The starting design is a 93-residue minibinder that lays its second helix across a largely helical target, a lysozyme inhibitor LprI-like N-terminal domain-containing protein from Pantoea.

Target sequence: MKKGIIVFLFFGVLQNYANAQDVCGKAVNDGEVFSCFNSAKQAAEKTLNEEYIAAKNRIAAEYSASPADLQSYTSTLTESQRGWLKYRDGQCNLESFMAEKGTVTYDTLKDKCVARVDLERVEQLKAIPYE

Starting binder: DPEQPPTPSFQAALERFLRRTGVLDPSRYDFLVARDPDGRAVLNVKRGDRVLSSAPRHEVVLTVRAYAGTDSPGRRARSARRARELFADAIAH

The two are predicted to dock like this:
């Protein structure tokens, strides 16, 4: 006899990764728009730094018995992160270009971009180490 | 939720922006702030009772303020282009 028990045991935890954009979508005046994106950028920076440290700790746990592999993986991650920071700076300068540099509007457009790009990078870092 | 006009300061900045860029003739529309079902602030471009465009308010703020904050014709052209995207349905109507 056959029975079909289709149980999807995985539950996608509904993480509000676009929360910075959602929060700033409710802002109703200029000051709220500017301060909200700055706060979103600061929160994304904190999350990025925490995940970068967590990724290094996972690498250390995975390669604890192989010092050469530990050094090589960690060095490669450091080089990747440095290159990614250069990418982020250029990309977010491009996304802010309609505003004049040195204005609060330019800074706000850059904060909006950095908050987004940081959270995208956090997802990449969560996958480290790869098989 | 009920629609409300923008603050007088922002409405003046928006109307000046629209007149200078030619994106829309501000005398032909009403501009009202509302909330969408998710609670997000939007700027509605209306004629009579009809909403012709609905744009995220923060996008309109950033666009109008970017224009006002620069003398660069190239940067001003970019904020005008952004406004045409935000108000595309009103322009097409």

Along that helix, binder His58, Leu62 and Ala66 cover a greasy stretch of the target that includes Val33, Phe37, Met98, Ala99 and Leu109, while binder Glu59 and Arg65 form salt bridges with target Lys112 and Asp30. On one flank, the binder's second strand meets target Asp22 and Gly25. On the other, a loop and the third helix reach target Phe97 through Glu100.

All structures and shifts in binding here are computed, with none measured. Each mutant is built on and compared with the best design so far, called the reference.

## Mutant 1: R65K

Binder Arg65, on the second helix, pairs with target Asp30. When R65K is introduced, predicted binding holds steady. Lysine keeps the salt bridge and also leans against target Asp30 and Phe34, so one long, positive side chain seems to stand in for the other. The reference is unchanged.

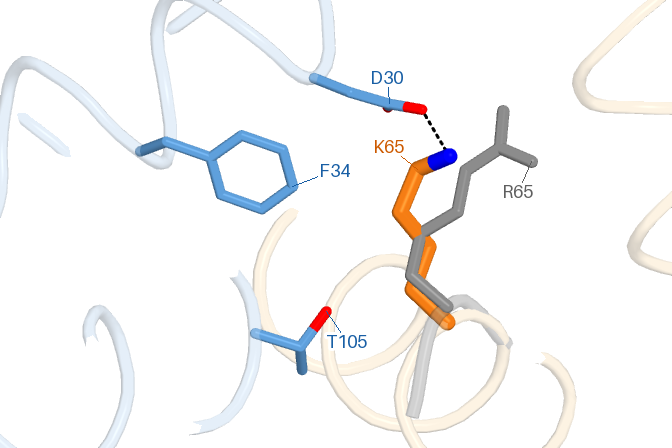
R65K beside target Asp30, Phe34 and Thr105, with the old side chain gray, the new one orange and the target's residues blue. The close-ups each come from a single predicted structure, whose polar contacts are dashed; some don't hold up in repeat predictions, and the text doesn't count them.

## Mutant 2: H58V

Binder His58, early in the same helix, rests on target Val33 and Phe37. The H58V form is predicted to grip the target more tightly. Valine still meets target Val33 and touches Gly25 in place of Phe37. The contacts alone don't explain the gain, though a compact side chain may fit here more easily than an imidazole ring. H58V joins the reference.

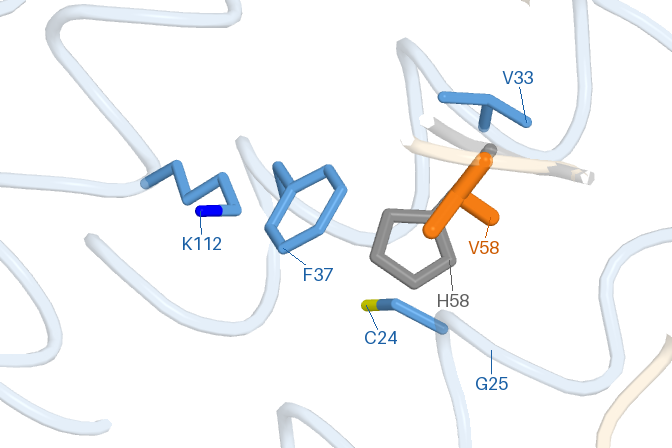
H58V with target Cys24, Gly25, Val33, Phe37 and Lys112.

## Mutant 3: R65Y

In the reference, binder Arg65 bridges to target Asp30 and lies against Thr105. For the R65Y variant, the computed affinity improves. Tyrosine hydrogen-bonds to target Asp30 and sits against both it and Phe34. Lysine also reached Phe34 without helping, so the likely advantage is the broad aromatic face, combined with a hydroxyl that still satisfies the carboxylate. R65Y is carried forward.

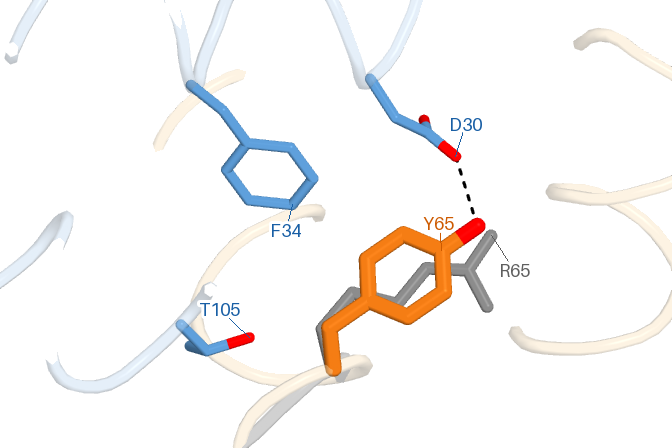
R65Y with target Asp30, Phe34 and Thr105.

## Mutant 4: L62V

Binder Leu62 sits midway along the second helix, against target Val33 and Thr108. With L62V introduced, predicted binding declines sharply. Valine reaches neither partner and touches only target Leu109, while binder Ala66 loses its contact with target Met98. The shorter side chain probably leaves the middle of the interface underfilled, and its beta branching is also less comfortable in a helix. Leu62 stays.

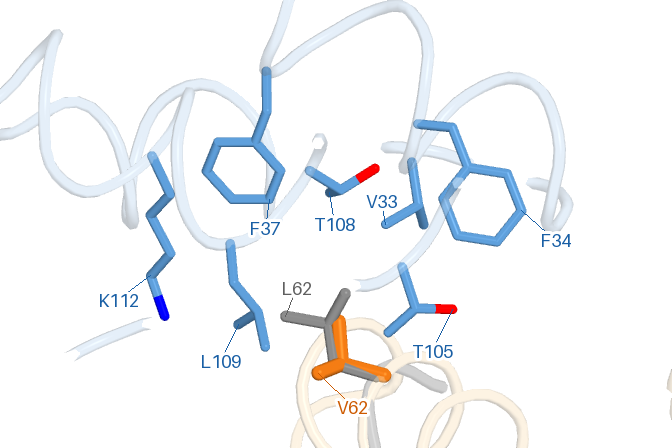
L62V among target Val33, Phe34, Phe37, Thr105, Thr108, Leu109 and Lys112.

## Mutant 5: R40H/L62F/R75K

Binder Arg40, on the second strand, touches target Gly25, and binder Leu62 meets target Val33 and Thr108. Binder Arg75, on the third helix, lies along target Phe97 and Met98 and hydrogen-bonds to the Phe97 backbone. The R40H/L62F/R75K form is expected to grip about as tightly as the reference.

His40 bonds to the backbone of target Asp22 and touches Gly25 and Lys26. Phe62 extends its reach to target Phe37, Leu109 and Lys112, and Lys75 pairs with target Glu100. Meanwhile, binder Arg57 loses a salt bridge to target Asp30. Gains and losses may cancel, but this mutant can't separate them, and none of the changes is kept.

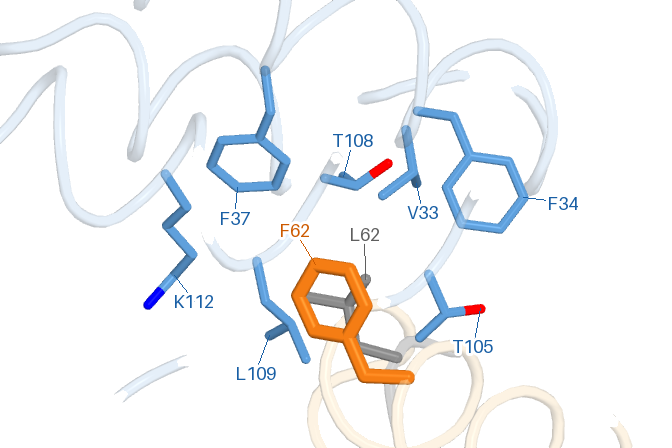
The L62F change with target Val33, Phe34, Phe37, Thr105, Thr108, Leu109 and Lys112.

## Mutant 6: A66G

Binder Ala66 puts its methyl group against target Met98 and Ala99. For the A66G variant, predicted affinity declines. Glycine gives up both contacts and only grazes target Thr105. Losing the methyl presumably opens a small gap, and glycine's flexibility may also loosen the helix. Ala66 is retained.

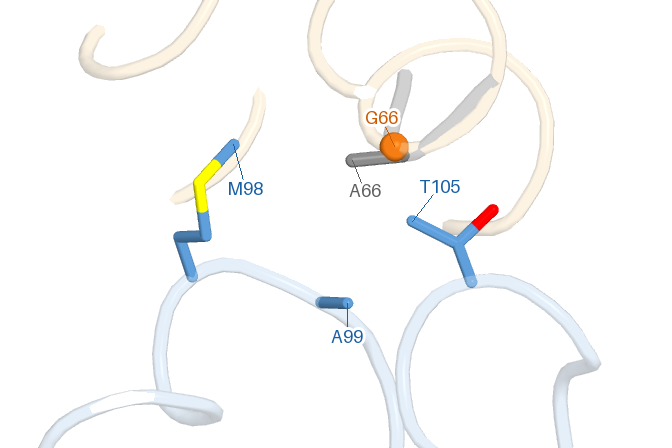
A66G with target Met98, Ala99 and Thr105.

## Mutant 7: A41W

Binder Ala41, on the second strand, makes a backbone-to-backbone hydrogen bond with target Gly25. When A41W goes into the reference, modelled binding holds steady. The bond survives, as it needs no particular side chain, and the indole settles against target Lys26 and Val28. That extra surface apparently earns little at the edge of the site, so alanine stays.

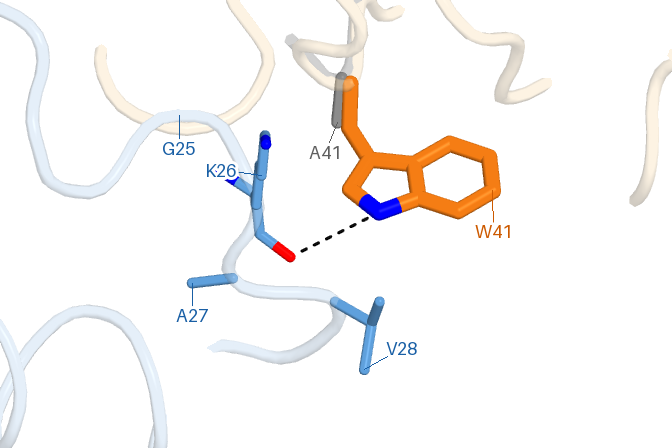
A41W with target Gly25, Lys26, Ala27 and Val28, the old binder laid onto the new pose.

## Mutant 8: V58D

In the current model, binder Val58 touches target Val33 and Phe37. The V58D form is predicted to hold the target about as tightly. Aspartate keeps the same partners, even though a charge is usually unwelcome beside such nonpolar residues. With valine and aspartate comparable, the earlier gain over histidine looks more a matter of size than of hydrophobicity. Val58 remains.

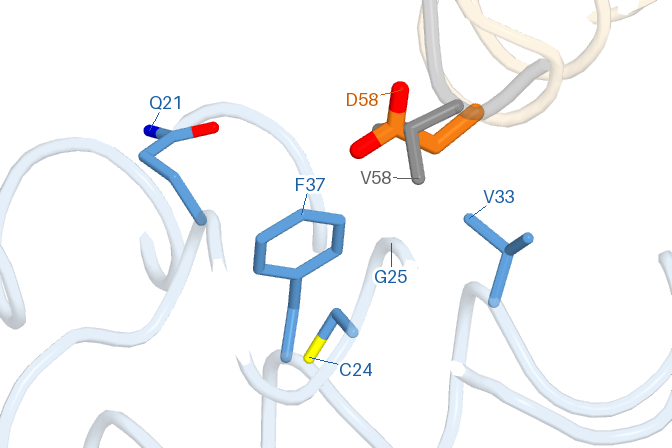
V58D with target Gln21, Cys24, Gly25, Val33 and Phe37.

## Mutant 9: T70H

Binder Thr70, in the loop after the second helix, nestles against target Glu100 and hydrogen-bonds to it. For the T70H variant, computed affinity falls steeply. Histidine still touches target Glu100, but its hydrogen bond goes to the Met98 backbone instead. Threonine's short hydroxyl is probably well placed for Glu100 in a way the larger ring can't copy. The reference keeps Thr70.

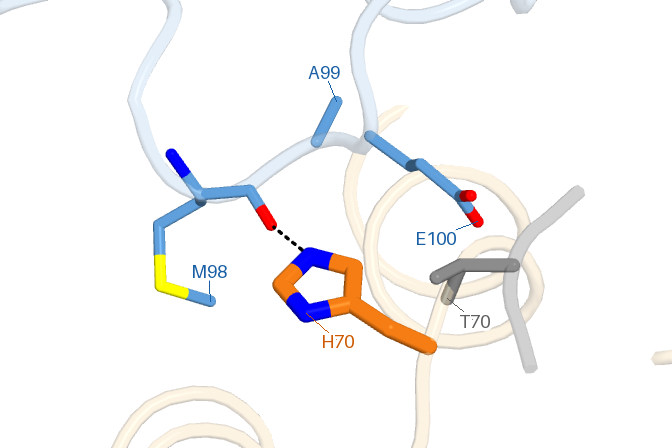
T70H with target Met98, Ala99 and Glu100.

## Mutant 10: D38R

Binder Asp38, in the loop before the second strand, only brushes target Lys26. Once D38R is introduced, predicted binding is essentially unchanged. Arginine forms a salt bridge with target Asp22, while binder Arg57 loses its bond to the backbone of target Val28. Peripheral ion pairs often bring little because water already solvates both partners well, which may apply here. The change is not kept.

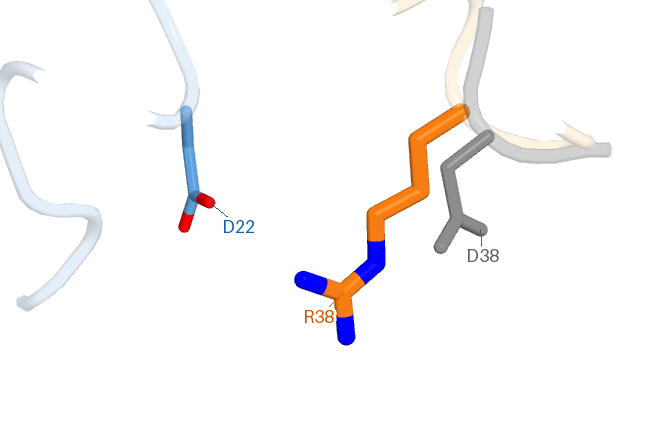
D38R with target Asp22.

## Mutant 11: A66I

Binder Ala66 is still tucked against target Met98 and Ala99. The A66I form is predicted to grip less tightly. Isoleucine keeps those partners and adds target Leu109, but binder Leu62 comes away from target Thr108, and binder Arg75 no longer rests on target Phe97. The added bulk may prop the surfaces apart. Together with the glycine result, this suggests a methyl-sized space, and Ala66 stays.

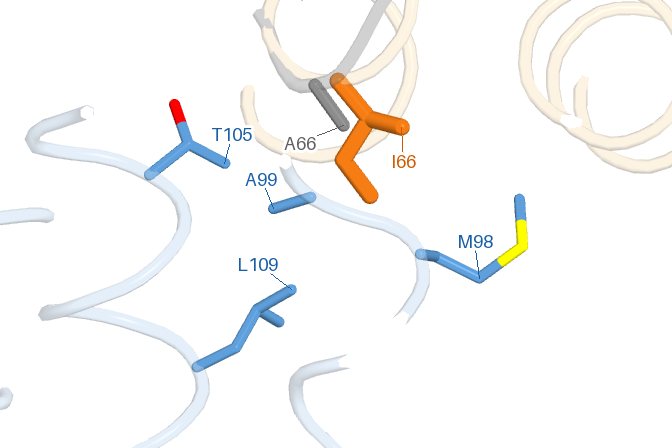
A66I with target Met98, Ala99, Thr105 and Leu109.

## Mutant 12: R57F

Binder Arg57, near the start of the second helix, lies over target Val28 and Asn29, bonds to the Val28 backbone and pairs with Asp30. For the R57F variant, predicted affinity improves. Phenylalanine gives up the polar bonds and covers target Val28, Asn29 and Val33. The binder's own Val33 and Ala41 also close in on target Val28. Enclosing that valine in nonpolar surface seems to be worth more than arginine's bonds. R57F enters the reference.

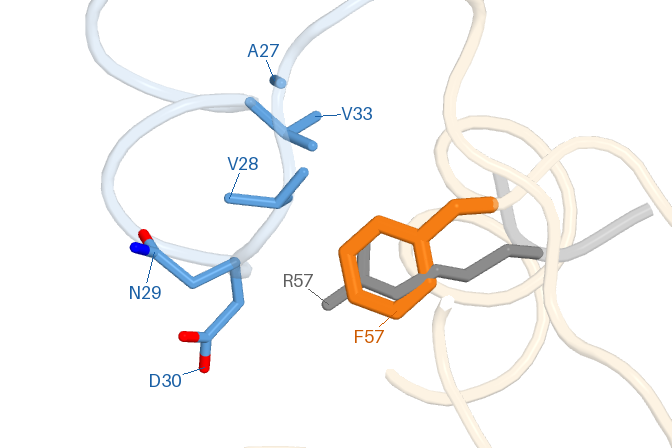
R57F with target Ala27, Val28, Asn29, Asp30 and Val33.

## Mutant 13: R75K

Binder Arg75 runs along target Phe97 and Met98 and bonds to the Phe97 backbone. When R75K is introduced alone, computed binding holds steady. Lysine preserves the backbone bond and the contact with target Met98, so the guanidinium group appears dispensable. The reference stays as it is.

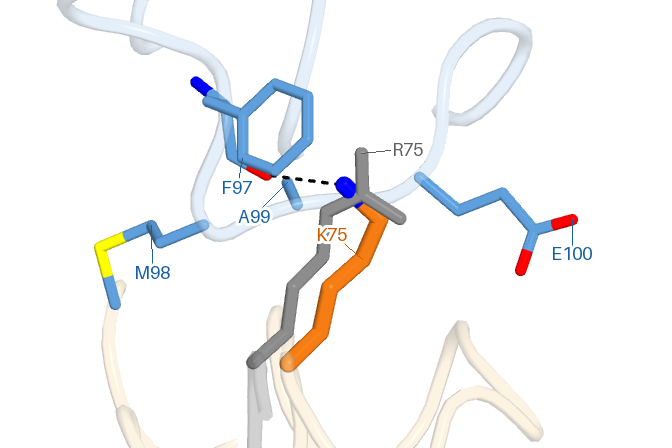
R75K with target Phe97, Met98, Ala99 and Glu100.

## Mutant 14: F57L

Binder Phe57 covers target Val28, Asn29 and Val33. The F57L form is expected to grip just about as tightly. Leucine retains only target Val28, and elsewhere binder Thr7 picks up a hydrogen bond to target Asp30. What counts at position 57 is probably a sizeable nonpolar group over target Val28, aromatic or not. Phe57 remains.

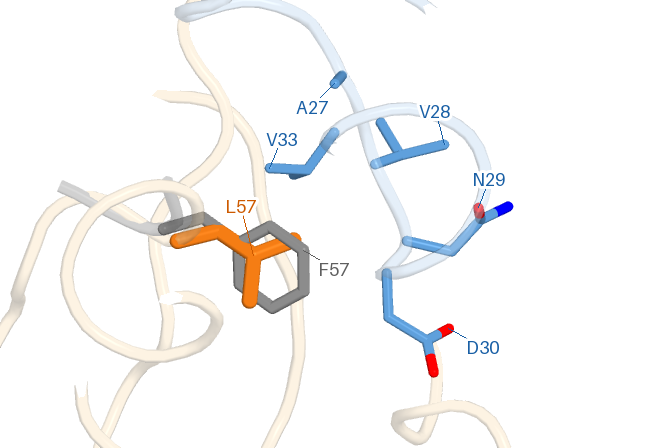
F57L with target Ala27, Val28, Asn29, Asp30 and Val33.

## Mutant 15: S9R/L62F/G69S

Binder Ser9, on the first helix, just skims target Asp30. On the second helix, Leu62 meets target Val33 and Thr108, and Gly69 makes only faint contact with target Glu100 and Thr103. For the S9R/L62F/G69S variant, modelled affinity improves.

Arg9 remains at the fringe of target Asp30. Phe62 again spreads over target Val33, Phe37, Thr108, Leu109 and Lys112, while Ser69 bonds to the backbone of target Glu100 and rests against Thr103. Binder Glu59 loses its salt bridge to target Lys112, but binder Thr7 and Arg75 gain polar links to target Asp30 and Glu100, respectively. Fuller packing and the added hydrogen bonds are plausible reasons. Still, no change is isolated, and L62F also appeared in a mutant with no net gain. All three are carried forward.

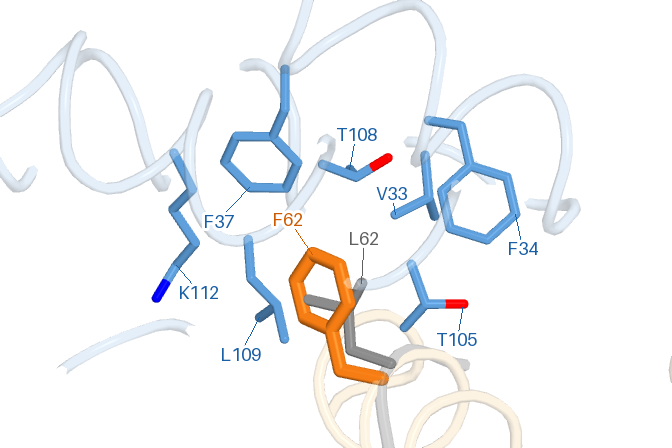
L62F in this mutant, with target Val33, Phe34, Phe37, Thr105, Thr108, Leu109 and Lys112.

## Mutant 16: R40L

Binder Arg40 now forms a salt bridge with target Asp22. With R40L in place, predicted binding holds steady. Leucine trades the ion pair for a contact with target Gly25. As with D38R, pairing with target Asp22 seems to matter little. Arg40 is left in place.

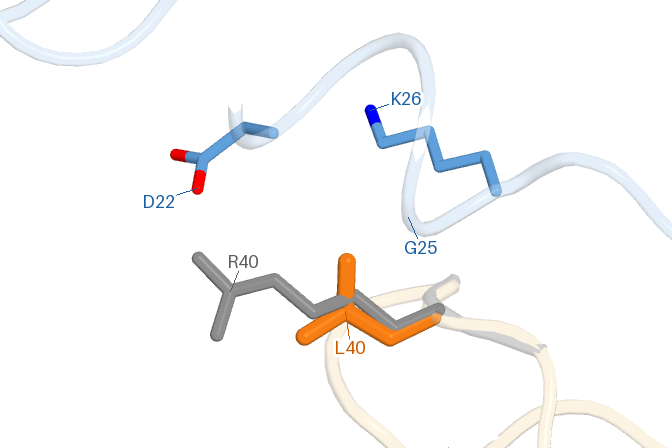
R40L with target Asp22, Gly25 and Lys26.

## Mutant 17: R75E

Binder Arg75 touches target Phe97, bonds to its backbone and pairs with Glu100. The R75E form is predicted to grip about as tightly. Glutamate loses both polar links but lies along target Phe97 and Met98. Tolerance of a charge reversal suggests that the polar tip contributes little here. The change is not kept.

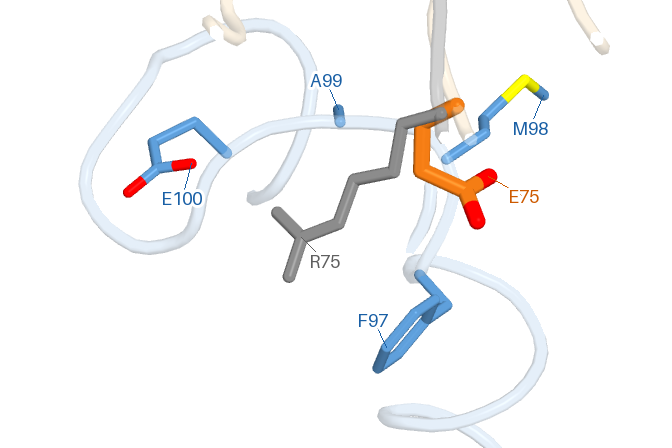
R75E with target Phe97, Met98, Ala99 and Glu100.

## Mutant 18: R75L

Binder Arg75 has the same links to target Phe97 and Glu100 as before. For the R75L variant, computed affinity holds steady. Leucine rests on target Phe97 and Met98 without any polar bond. Positive, negative and neutral side chains all serve, perhaps because each can lay some carbon against this patch. Arg75 stays.

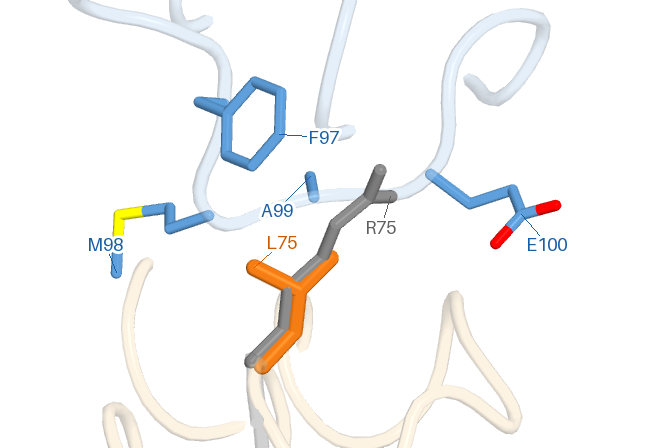
R75L with target Phe97, Met98, Ala99 and Glu100.

## What this target wants

The best design is mutant 15, which carries S9R/R57F/H58V/L62F/R65Y/G69S relative to the start. Its predicted binding is far better than the starting design's, and its interface is modelled with confidence.

Final binder: DPEQPPTPRFQAALERFLRRTGVLDPSRYDFLVARDPDGRAVLNVKRGDRVLSSAPFVEVVFTVYAYASTDSPGRRARSARRARELFADAIAH

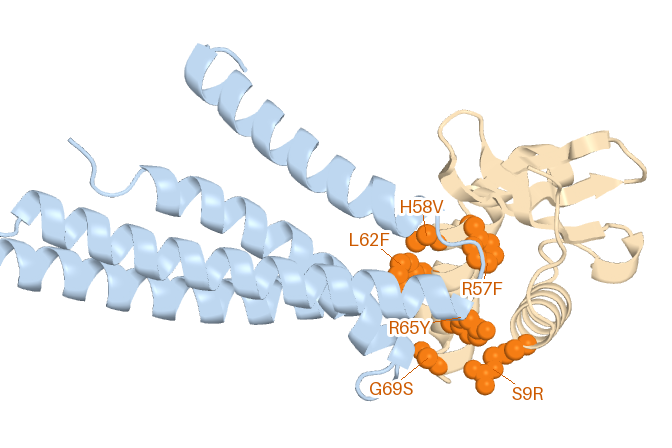
The whole final complex, with the target pale blue, the binder pale orange and the side chains that differ from the start as orange spheres.

The predictions favor a closely fitted second helix and following loop on the binder. Position 57 does well with phenylalanine or leucine over target Val28, and position 58 with something compact beside target Val33 and Phe37. Position 62 needs enough bulk to reach target Val33 and Thr108, which leucine and phenylalanine both supply. At 65, tyrosine is preferred over arginine or lysine, offering a ring to target Phe34 and a hydroxyl to Asp30. Position 66 wants alanine against target Met98 and Ala99, and 70 a threonine bonded to target Glu100. Serine at 69 suits the same target loop, though its own contribution is unresolved.

Binder positions 38, 40, 41 and 75 tolerate the changes tried, and extra salt bridges or bulk on those flanks bring no predicted gain. The changes to avoid, by these predictions, are shortening position 62 to valine, replacing Thr70 with histidine, and either stripping Ala66 to glycine or enlarging it to isoleucine.